Target, a DNA mimic protein DMP19 C-terminal domain-containing protein from Bacteroidota: MGIFDLFKKKIEPKIAEKQIVEKEPYEKIMEIDERLNKISDYGNNLSTLNTSQQVVLIIENLEREINNGGFNLFYSNSSGNHAHITVEYLKKIGADKTAELVEKANLEWPNNNVPKDRTERQAILKKIEHKADQVWEDCGQLFYKYEDDIPYLLMKFVNANRTDFE

Starting antibody Fv: VH: QVQLQESGPGLVKPSQTLSLTCTVSAYSIYDDGTWNWIRQHPGKGLEWIGYINELGSAYYNPSLKSRVTISRDTSKNQFSLKLSSVTAADTAVYYCARDDTLPHDSSWGQGTTLTVSS VL: DIQMTQSPSSLSASVGDRVTITCRASQNIGYWLAWYQQKPGKVPKPLIYSTLFLQSGVPSRFSGSGSGTDFTLTISSLQPEDVATYFCHQHGGKNNTFGAGTKLELK

This is the structural model for those sequences.
């Protein structure tokens, strides 16, 4: 089977399934994320969310920050409060390649410890970013390849846990 | 809502350094987000120049990186653009803007025209 | 570096027409794309963020769709005040990219 045949088979089922499911459920993920951010004070108060809701919120915060400013922005903003659990939640939805990228980026932090406190985290970030910058850039470039279909994986997760998103 | 206002000389001679300032009100430049400079050449599209983040780290368009510096003055709640060795090709409207992802914000100044002319 | 290819570069349409403007990214950017409207002589105004969500005060005739590399801005029924240049915008890590713009004119 040639590369063109593999690409065609791989694309056709996902595109057709994506078009049918994505017209409504893809927009549903984005609407869920918007709502979850409002009730959690944009991720500052996760106690208002159940675990399934936190999975969606935290993974979408990763996507948002990486696409808008790379790992530097991810760590600088409130998304960085949850840098380690982001790895766990990516694995939970089957986004293992992306989980590896985030884990590699986290390893640049002293003792593999990304502080949850934003003020402490930003102070350390300022000290280490020039050393970490190349690794974070490389991880960001790989993230943009989207080898994990995160929107699709999130939709599957929501569908498997529907009662948690009513 | 954040308000941004560009200020600068209006006219700069070739080979000089262009210097622009963005004054921010109703928001601190220590707050979340990126503080951007964007320009628009006459009759053309938008070109991102760079931003400075709340940590004071600056990032630049690779095509301009060798000539550009973005900095901030936190005591005045301002951020600034310097573009060295200007030519007529740097004539444009220059905008400052705040972008934030959460909650989403995309707020622009009114723009200031800068002309490079003998 | 991410390249944004916007098409068409210009377009003429009549009041009431459905208008579609496209933007293609050189690599997958998820759905983290914004649309801006710039009326003649005015500053660019944000219209849509995160592909789908209308900025406050934007009429419901505007909508966005797409994900990955292909994105669309749609005006369901063109109005005279929609004459403008439209730009897509993407943040790529530590770099930003605007599309070249689509100039929309009335017939």
């Amino acid at each position: 089977m040639g590369i063109f045949d593999l690409f065609k088979k791989k694309i056709e089922p996902k595109i057709a399934e994506k078009q049918i499911v994505e017209k409504e459920p893809y927009e549903k993920i984005m609407e869920i994320d918007e709502r979850l951010n409002k009730i959690s004070d944009y991720g500052n108060n996760l106690s208002t969310l159940n675990t399934s809701q936190q999975v969606v919120l935290i993974i979408e915060n990763l996507e948002r920050e990486i696409n808008n400013g790379g790992f530097n922005l991810f760590y600088s903003n409130s998304s960085g409060n949850h840098a380690h659990i982001t790895v766990e939640y990516l694995k939970k939805i089957g986004a293992d390649k992306t989980a590896e990228l985030v884990e590699k980026a986290n390893l640049e932090w002293p003792n593999n410890n990304v502080p949850k406190d934003r003020t402490e985290r930003q102070a350390i970030l300022k000290k280490i970013e020039h050393k970490a910058d190349q690794v974070w850039e490389d991880c960001g470039q790989l993230f943009y390849k989207y080898e994990d279909d995160i929107p699709y994986l999130l939709m599957k997760f929501v569908n498997a846990n529907r009662t948690d998103f009513e | 809502q954040v308000q941004l206002q560009e200020s600068g000389p209006g006219l700069v001679k070739p080979s000089q350094t262009l210097s622009l300032t963005c004054t921010v009100s109703a928001y601190s430049i220590y707050d979340d987000g990126t503080w951007n400079w964007i320009r628009q050449h006459p009759g053309k599209g938008l070109e991102w120049i760079g931003y400075i983040n709340e940590l004071g780290s600056a990032y630049y368009n690779p095509s301009l990186k060798s000539r550009v510096t973005i900095s901030r003055d936190t005591s005045k709640n301002q951020f600034s653009l310097k573009l060295s060795s200007v030519t007529a090709a740097d004539t444009a409207v220059y905008y400052c803007a705040r972008d934030d992802t959460l909650p989403h914000d995309s707020s622009w100044g009114q723009g200031t025209t800068l002309t490079v002319s003998s | 570096d991410i390249q944004m290819t916007q098409s068409p570069s210009s377009l003429s349409a009549s009041v009431g027409d459905r208008v579609t403007i496209t933007c293609r990214a050189s690599q997958n950017i998820g759905y983290w794309l914004a649309w801006y409207q710039q009326k003649p002589g005015k500053v660019p105004k944000p219209l849509i963020y995160s592909t789908l969500f209308l900025q406050s005060g934007v009429p419901s005739r505007f909508s966005g769709s797409g994900s990955g590399t292909d994105f669309t801005l749609t005006i369901s029924s063109l109005q005279p005040e929609d004459v403008a240049t439209y730009f897509c915008h993407q943040h790529g890590g530590k770099n930003n990219t605007f599309g070249a713009g689509t100039k929309l004119e009335l017939k």

The site is largely helical and rich in acidic and amide side chains. The starting light chain lies against the target's Tyr26, Met30 and Glu34 and the stretch from Glu60 to Asn72. The heavy chain's third loop reaches Tyr42 and Arg64, while its first and second loops face Ser76 and the region from Arg118 to Glu129.

All structures here are models, and the effect of each change is inferred from a computed assessment of the interface, not from measurement. Antibody residues are labelled heavy or light and numbered sequentially along each chain; unlabelled residues belong to the target. Each round is compared with the parent, the best design so far.

Round 1 combines heavy Leu55Lys and heavy Leu102Trp, and the pair is expected to hurt badly. In the parent, heavy Leu55 rests against Gln122 and Leu125, and heavy Leu102 sits among Asn37, Tyr42 and Arg64. The variant cannot be placed reliably on the target, so its contacts are unknown. A lysine near the basic Lys126 or an oversized ring at heavy 102 could be responsible, but the two are not separated.

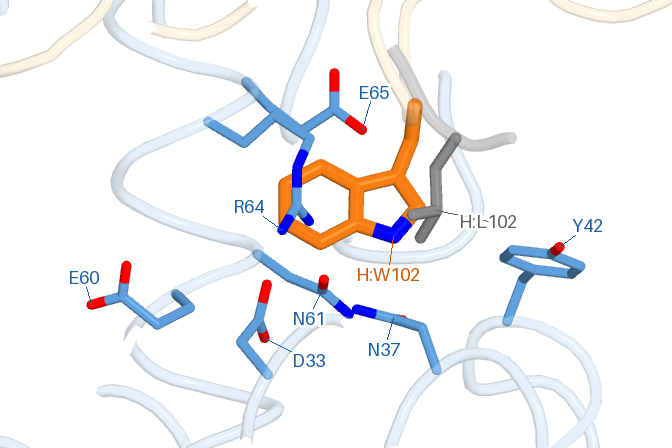
Heavy Leu102Trp is laid onto the parent's pose near Asn37, Tyr42 and Arg64, with the old side chain gray, the new one orange and target residues blue. Dashes in these pictures mark polar contacts in a single prediction; some don't hold up in repeat predictions, and the text doesn't count them.

Round 2 makes light Trp32Phe, which is predicted to be neutral. The smaller ring covers the same Glu63, Arg64 and Asn67, suggesting that the full indole is unnecessary. The light chain's third loop gains backbone hydrogen bonds to Asn67, while light Lys94 loses its bond to Asn72 and some packing disappears elsewhere. The parent is retained.

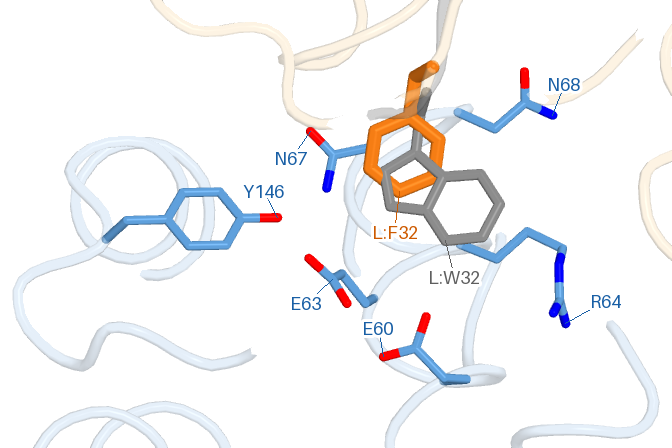
Light Trp32Phe is shown beside Glu63, Arg64 and Asn67.

In round 3, heavy Asp32Trp and light Gly30Leu together rank about level with the parent. Heavy 32 trades its salt bridge with Arg118 for packing against that residue, and the leucine settles on Tyr146, which the glycine only grazed. Added packing may offset the lost charge pair. Neither change is kept.

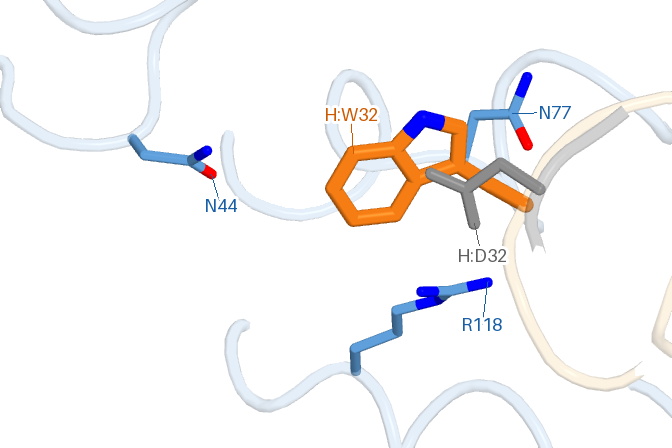
Heavy Asp32Trp is shown with Asn77 and Arg118.

Round 4 tries light Tyr31Pro, with no appreciable effect on predicted binding. Proline still contacts Tyr26 and Met30 but cannot supply the tyrosine's hydrogen bond to Glu60, and heavy Tyr59 picks up a bond to Glu129. The Glu60 bond looks dispensable, though the change offers no advantage and is dropped.

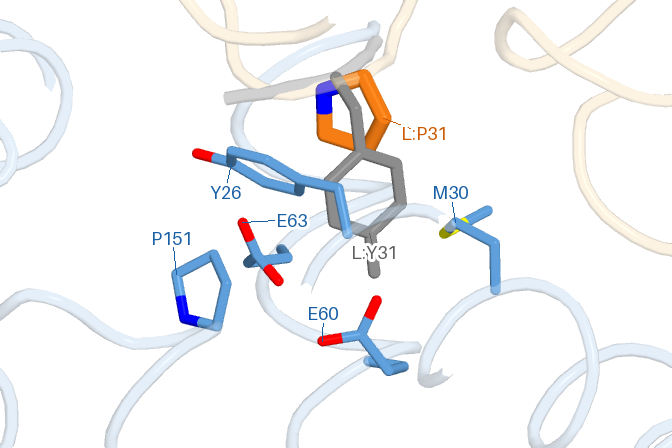
Light Tyr31Pro is shown near Tyr26, Met30 and Glu60.

With heavy Asp32Leu, round 5 gives what is expected to be a weaker binder. Leucine lies against Arg118 without pairing with its charge, and new hydrogen bonds to Glu129 and Asn67 elsewhere do not make up the difference. The lost salt bridge is a plausible cause. Tryptophan lost it without a net penalty, perhaps because a flat ring suits arginine better or because the accompanying change compensated.

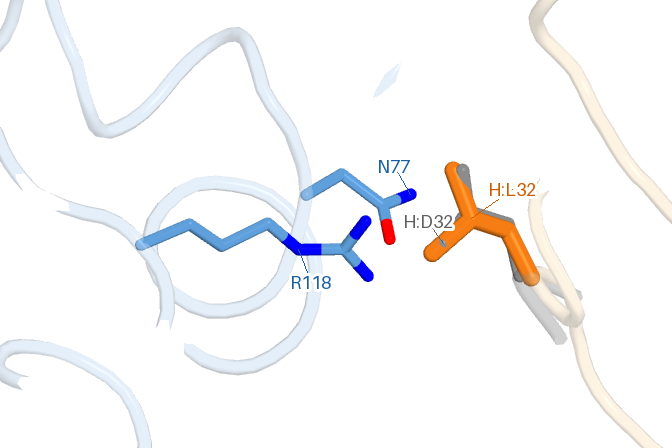
Heavy Asp32Leu is shown next to Asn77 and Arg118.

Round 6, heavy Glu54Ser, ranks worse. The glutamate's hydrogen bond to Ser76 gives way to serine bonds with Asn77 and Arg118. Across the interface, light Tyr49 loses its bond to Glu34 and light Leu52 leaves Met30. Those losses, or the removal of an acid near Arg118, may outweigh the new contacts. The glutamate stays.

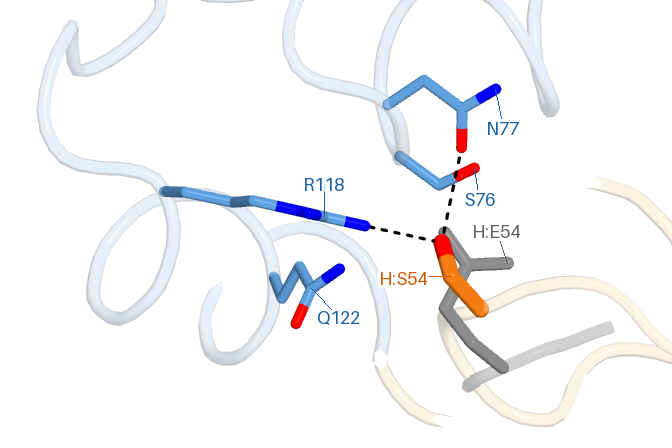
Heavy Glu54Ser is shown among Ser76, Asn77 and Arg118.

Round 7 pairs heavy Ser57Lys with heavy Pro103Lys and is predicted to boost binding. Where the serine hydrogen-bonded to Glu129, heavy Lys57 runs along Asn72 and forms a salt bridge with Asp133. Heavy Lys103 rests on Tyr42 as the proline did. The pose shifts, taking heavy Leu102 from its earlier partners to Asn61. Extra positive charge plausibly suits this acidic surface, although neither lysine can be credited alone. Both enter the new parent.

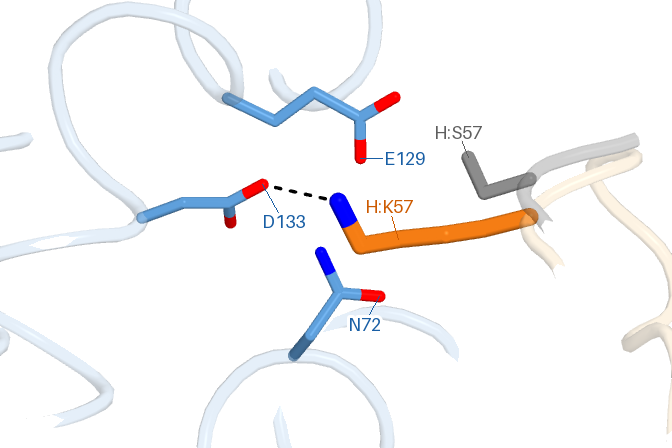
Heavy Ser57Lys is shown with Asn72, Glu129 and Asp133.

Round 8 introduces heavy Asp32His and heavy Tyr59Asp, a combination predicted to be neutral. Histidine packs against Arg118 in place of the salt bridge, echoing the tryptophan in round 3. Heavy Tyr59 only brushed Gly69 and Asn72, so little is lost directly when the aspartate finds no stable partner. The parent stands.

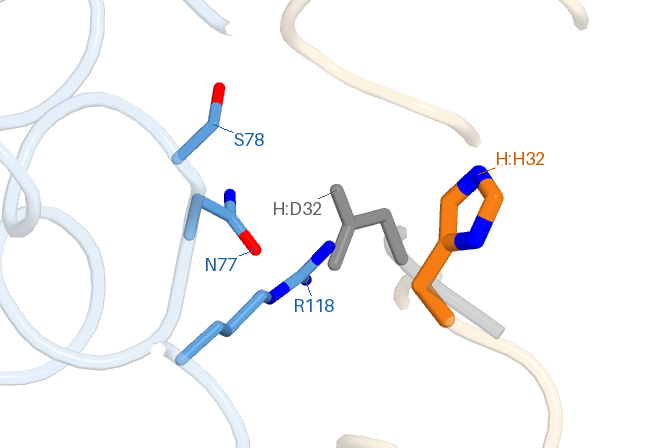
Heavy Asp32His is shown near Asn77, Ser78 and Arg118.

In round 9, light Lys94Thr is predicted to be strongly deleterious. The parent's lysine makes a backbone hydrogen bond with Asn67, lies on Gly69 and forms a salt bridge with Glu137. Threonine keeps only the Gly69 contact. The pose moves, and light-chain packing on Met30 and Glu34 is lost. A long, positive side chain here probably helps anchor the whole arrangement, and the lysine is retained.

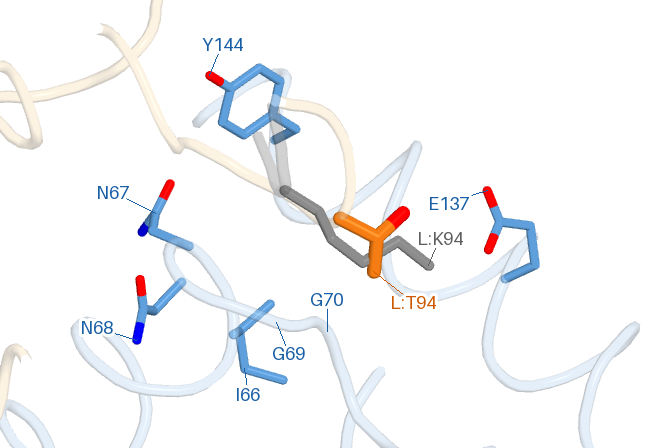
Light Lys94Thr is shown with Asn67, Gly69 and Glu137.

Round 10 makes light Gly93Arg, which is expected to help. Glycine offered only a backbone hydrogen bond to Asn67. With arginine, that bond persists, the two backbones also pair, and the new side chain lies against Tyr144 and bonds to its backbone. The gain likely comes from reaching unused surface while reinforcing the hold on Asn67. This variant becomes the parent.

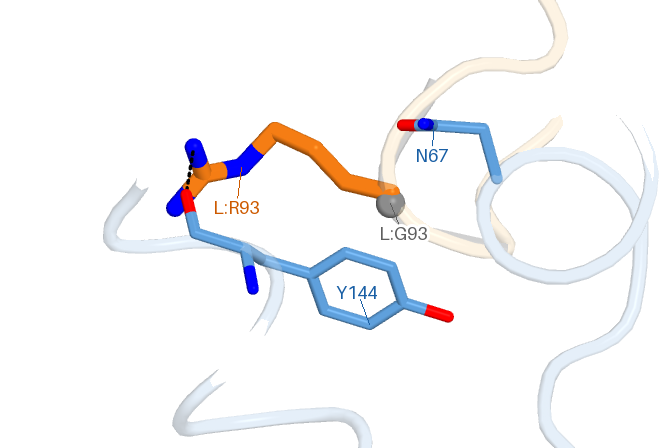
Light Gly93Arg is shown against Asn67 and Tyr144.

Round 11 combines heavy Leu55Ser with light Trp32Phe, and the result ranks better. Heavy 55 gives up packing on Gln122, Leu125 and Lys126 for a backbone hydrogen bond to Ser76, while the phenylalanine preserves the tryptophan's contacts. Heavy Asp31 now bonds to Arg118 and heavy Asp32 engages Ser78, though heavy Glu54 loses a salt bridge with Arg118 and light Arg93 its bond to Tyr144.

The smaller serine may let the heavy loops settle closer. Phenylalanine alone was neutral in round 2, which points toward the serine, but that was a different parent and the changes may cooperate. Both are carried forward.

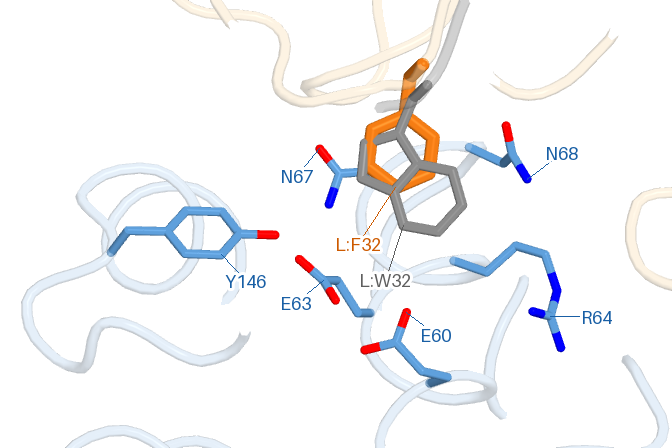
Light Trp32Phe is shown with Glu63, Arg64 and Asn67.

Round 12, heavy Tyr30Leu with light Phe32Ala, is predicted to diminish binding sharply. Heavy 30 keeps its backbone bond to Arg118, but the alanine leaves Glu63 and Arg64 and scarcely reaches Asn67. Heavy-chain hydrogen bonds to Ser76 and Asn77 also disappear, as does that of heavy Asp31 to Arg118. Losing the ring at light 32 is the likelier cause, since either aromatic residue covers this patch, but the heavy change may contribute. Both are discarded.

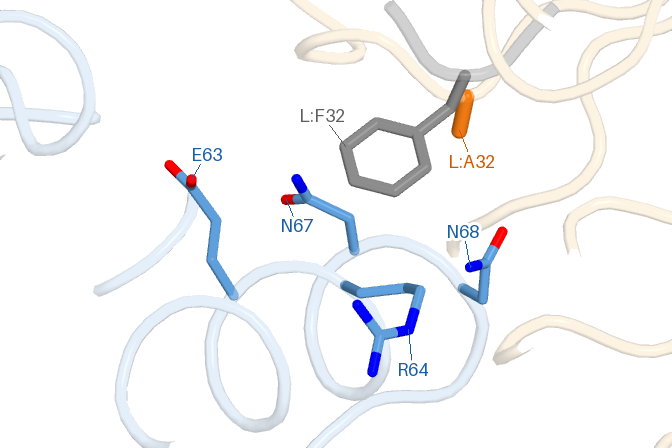
Light Phe32Ala is shown facing Glu63, Arg64 and Asn67.

For round 13, heavy Lys103Ile leaves the ranking essentially unchanged. Isoleucine contacts Tyr42, as lysine and proline did. Heavy Tyr30 gains contacts with Asp41 and Tyr42, while heavy Thr101 loses hydrogen bonds to Glu65 and Asn77. Nonpolar contact thus appears sufficient at heavy 103, which hints that heavy Lys57 mattered more in round 7. The parent keeps its lysine.

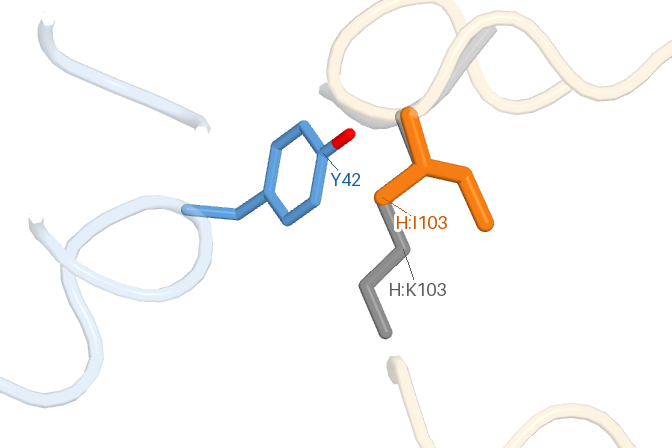
Heavy Lys103Ile is shown against Tyr42.

Round 14 brings heavy Tyr59Trp and light Tyr31Arg, expected on balance neither to help nor to hurt. Heavy 59 remains peripheral, just skimming Glu137. The arginine keeps the Met30 contact and forms salt bridges with Glu60 and Glu63, but it gives up Tyr26 and sits close to the like charge of Arg64. These effects may cancel, and neither change is adopted.

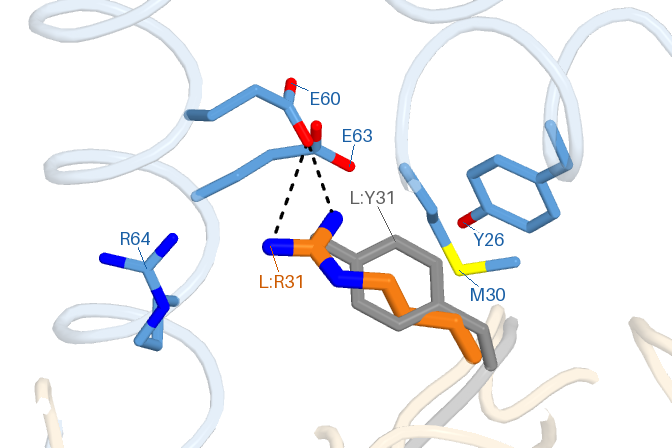
Light Tyr31Arg is shown among Tyr26, Met30, Glu60, Glu63 and Arg64.

The best design is the one from round 11, carrying heavy Leu55Ser, Ser57Lys and Pro103Lys with light Trp32Phe and Gly93Arg. It ranks far better than the start, and its interface is modelled with confidence.

Its sequence: VH: QVQLQESGPGLVKPSQTLSLTCTVSAYSIYDDGTWNWIRQHPGKGLEWIGYINESGKAYYNPSLKSRVTISRDTSKNQFSLKLSSVTAADTAVYYCARDDTLKHDSSWGQGTTLTVSS VL: DIQMTQSPSSLSASVGDRVTITCRASQNIGYFLAWYQQKPGKVPKPLIYSTLFLQSGVPSRFSGSGSGTDFTLTISSLQPEDVATYFCHQHGRKNNTFGAGTKLELK

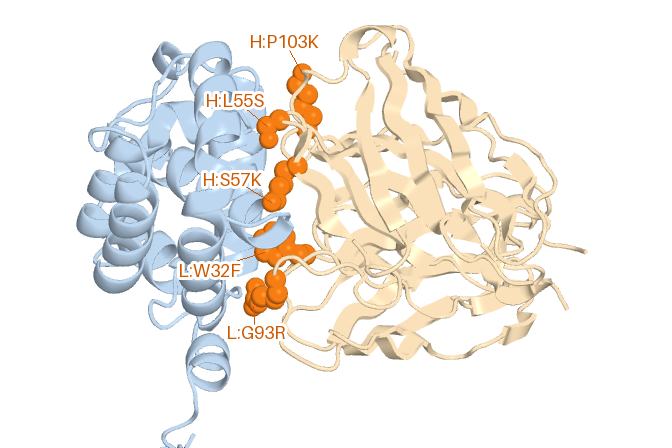
The whole final complex is shown with the target pale blue, the binder pale orange and the side chains that differ from the start as orange spheres.

The predictions favor a binder anchored around Asn67, with long basic side chains reaching outward: light Lys94 to Glu137, light Arg93 to Tyr144 and, with less direct evidence, heavy Lys57 to Asp133. They favor an aromatic ring at light 32 over Glu63, Arg64 and Asn67, where phenylalanine is enough. Near Ser76 to Ser78 and Arg118, the preferred arrangement has acids at heavy 32 and 54 and a small polar residue at heavy 55. Light Tyr49 and Phe53 cover the Met30 to Glu34 patch and heavy Thr101 bonds to Glu65, though none of these was varied.

There appears to be latitude at heavy 103, provided it covers Tyr42, and at heavy 59 and light 31. The predictions argue against threonine at light 94, leucine at heavy 32 and serine at heavy 54. They also disfavor alanine at light 32, tested only alongside heavy Leu30, and the combination of heavy Lys55 with heavy Trp102.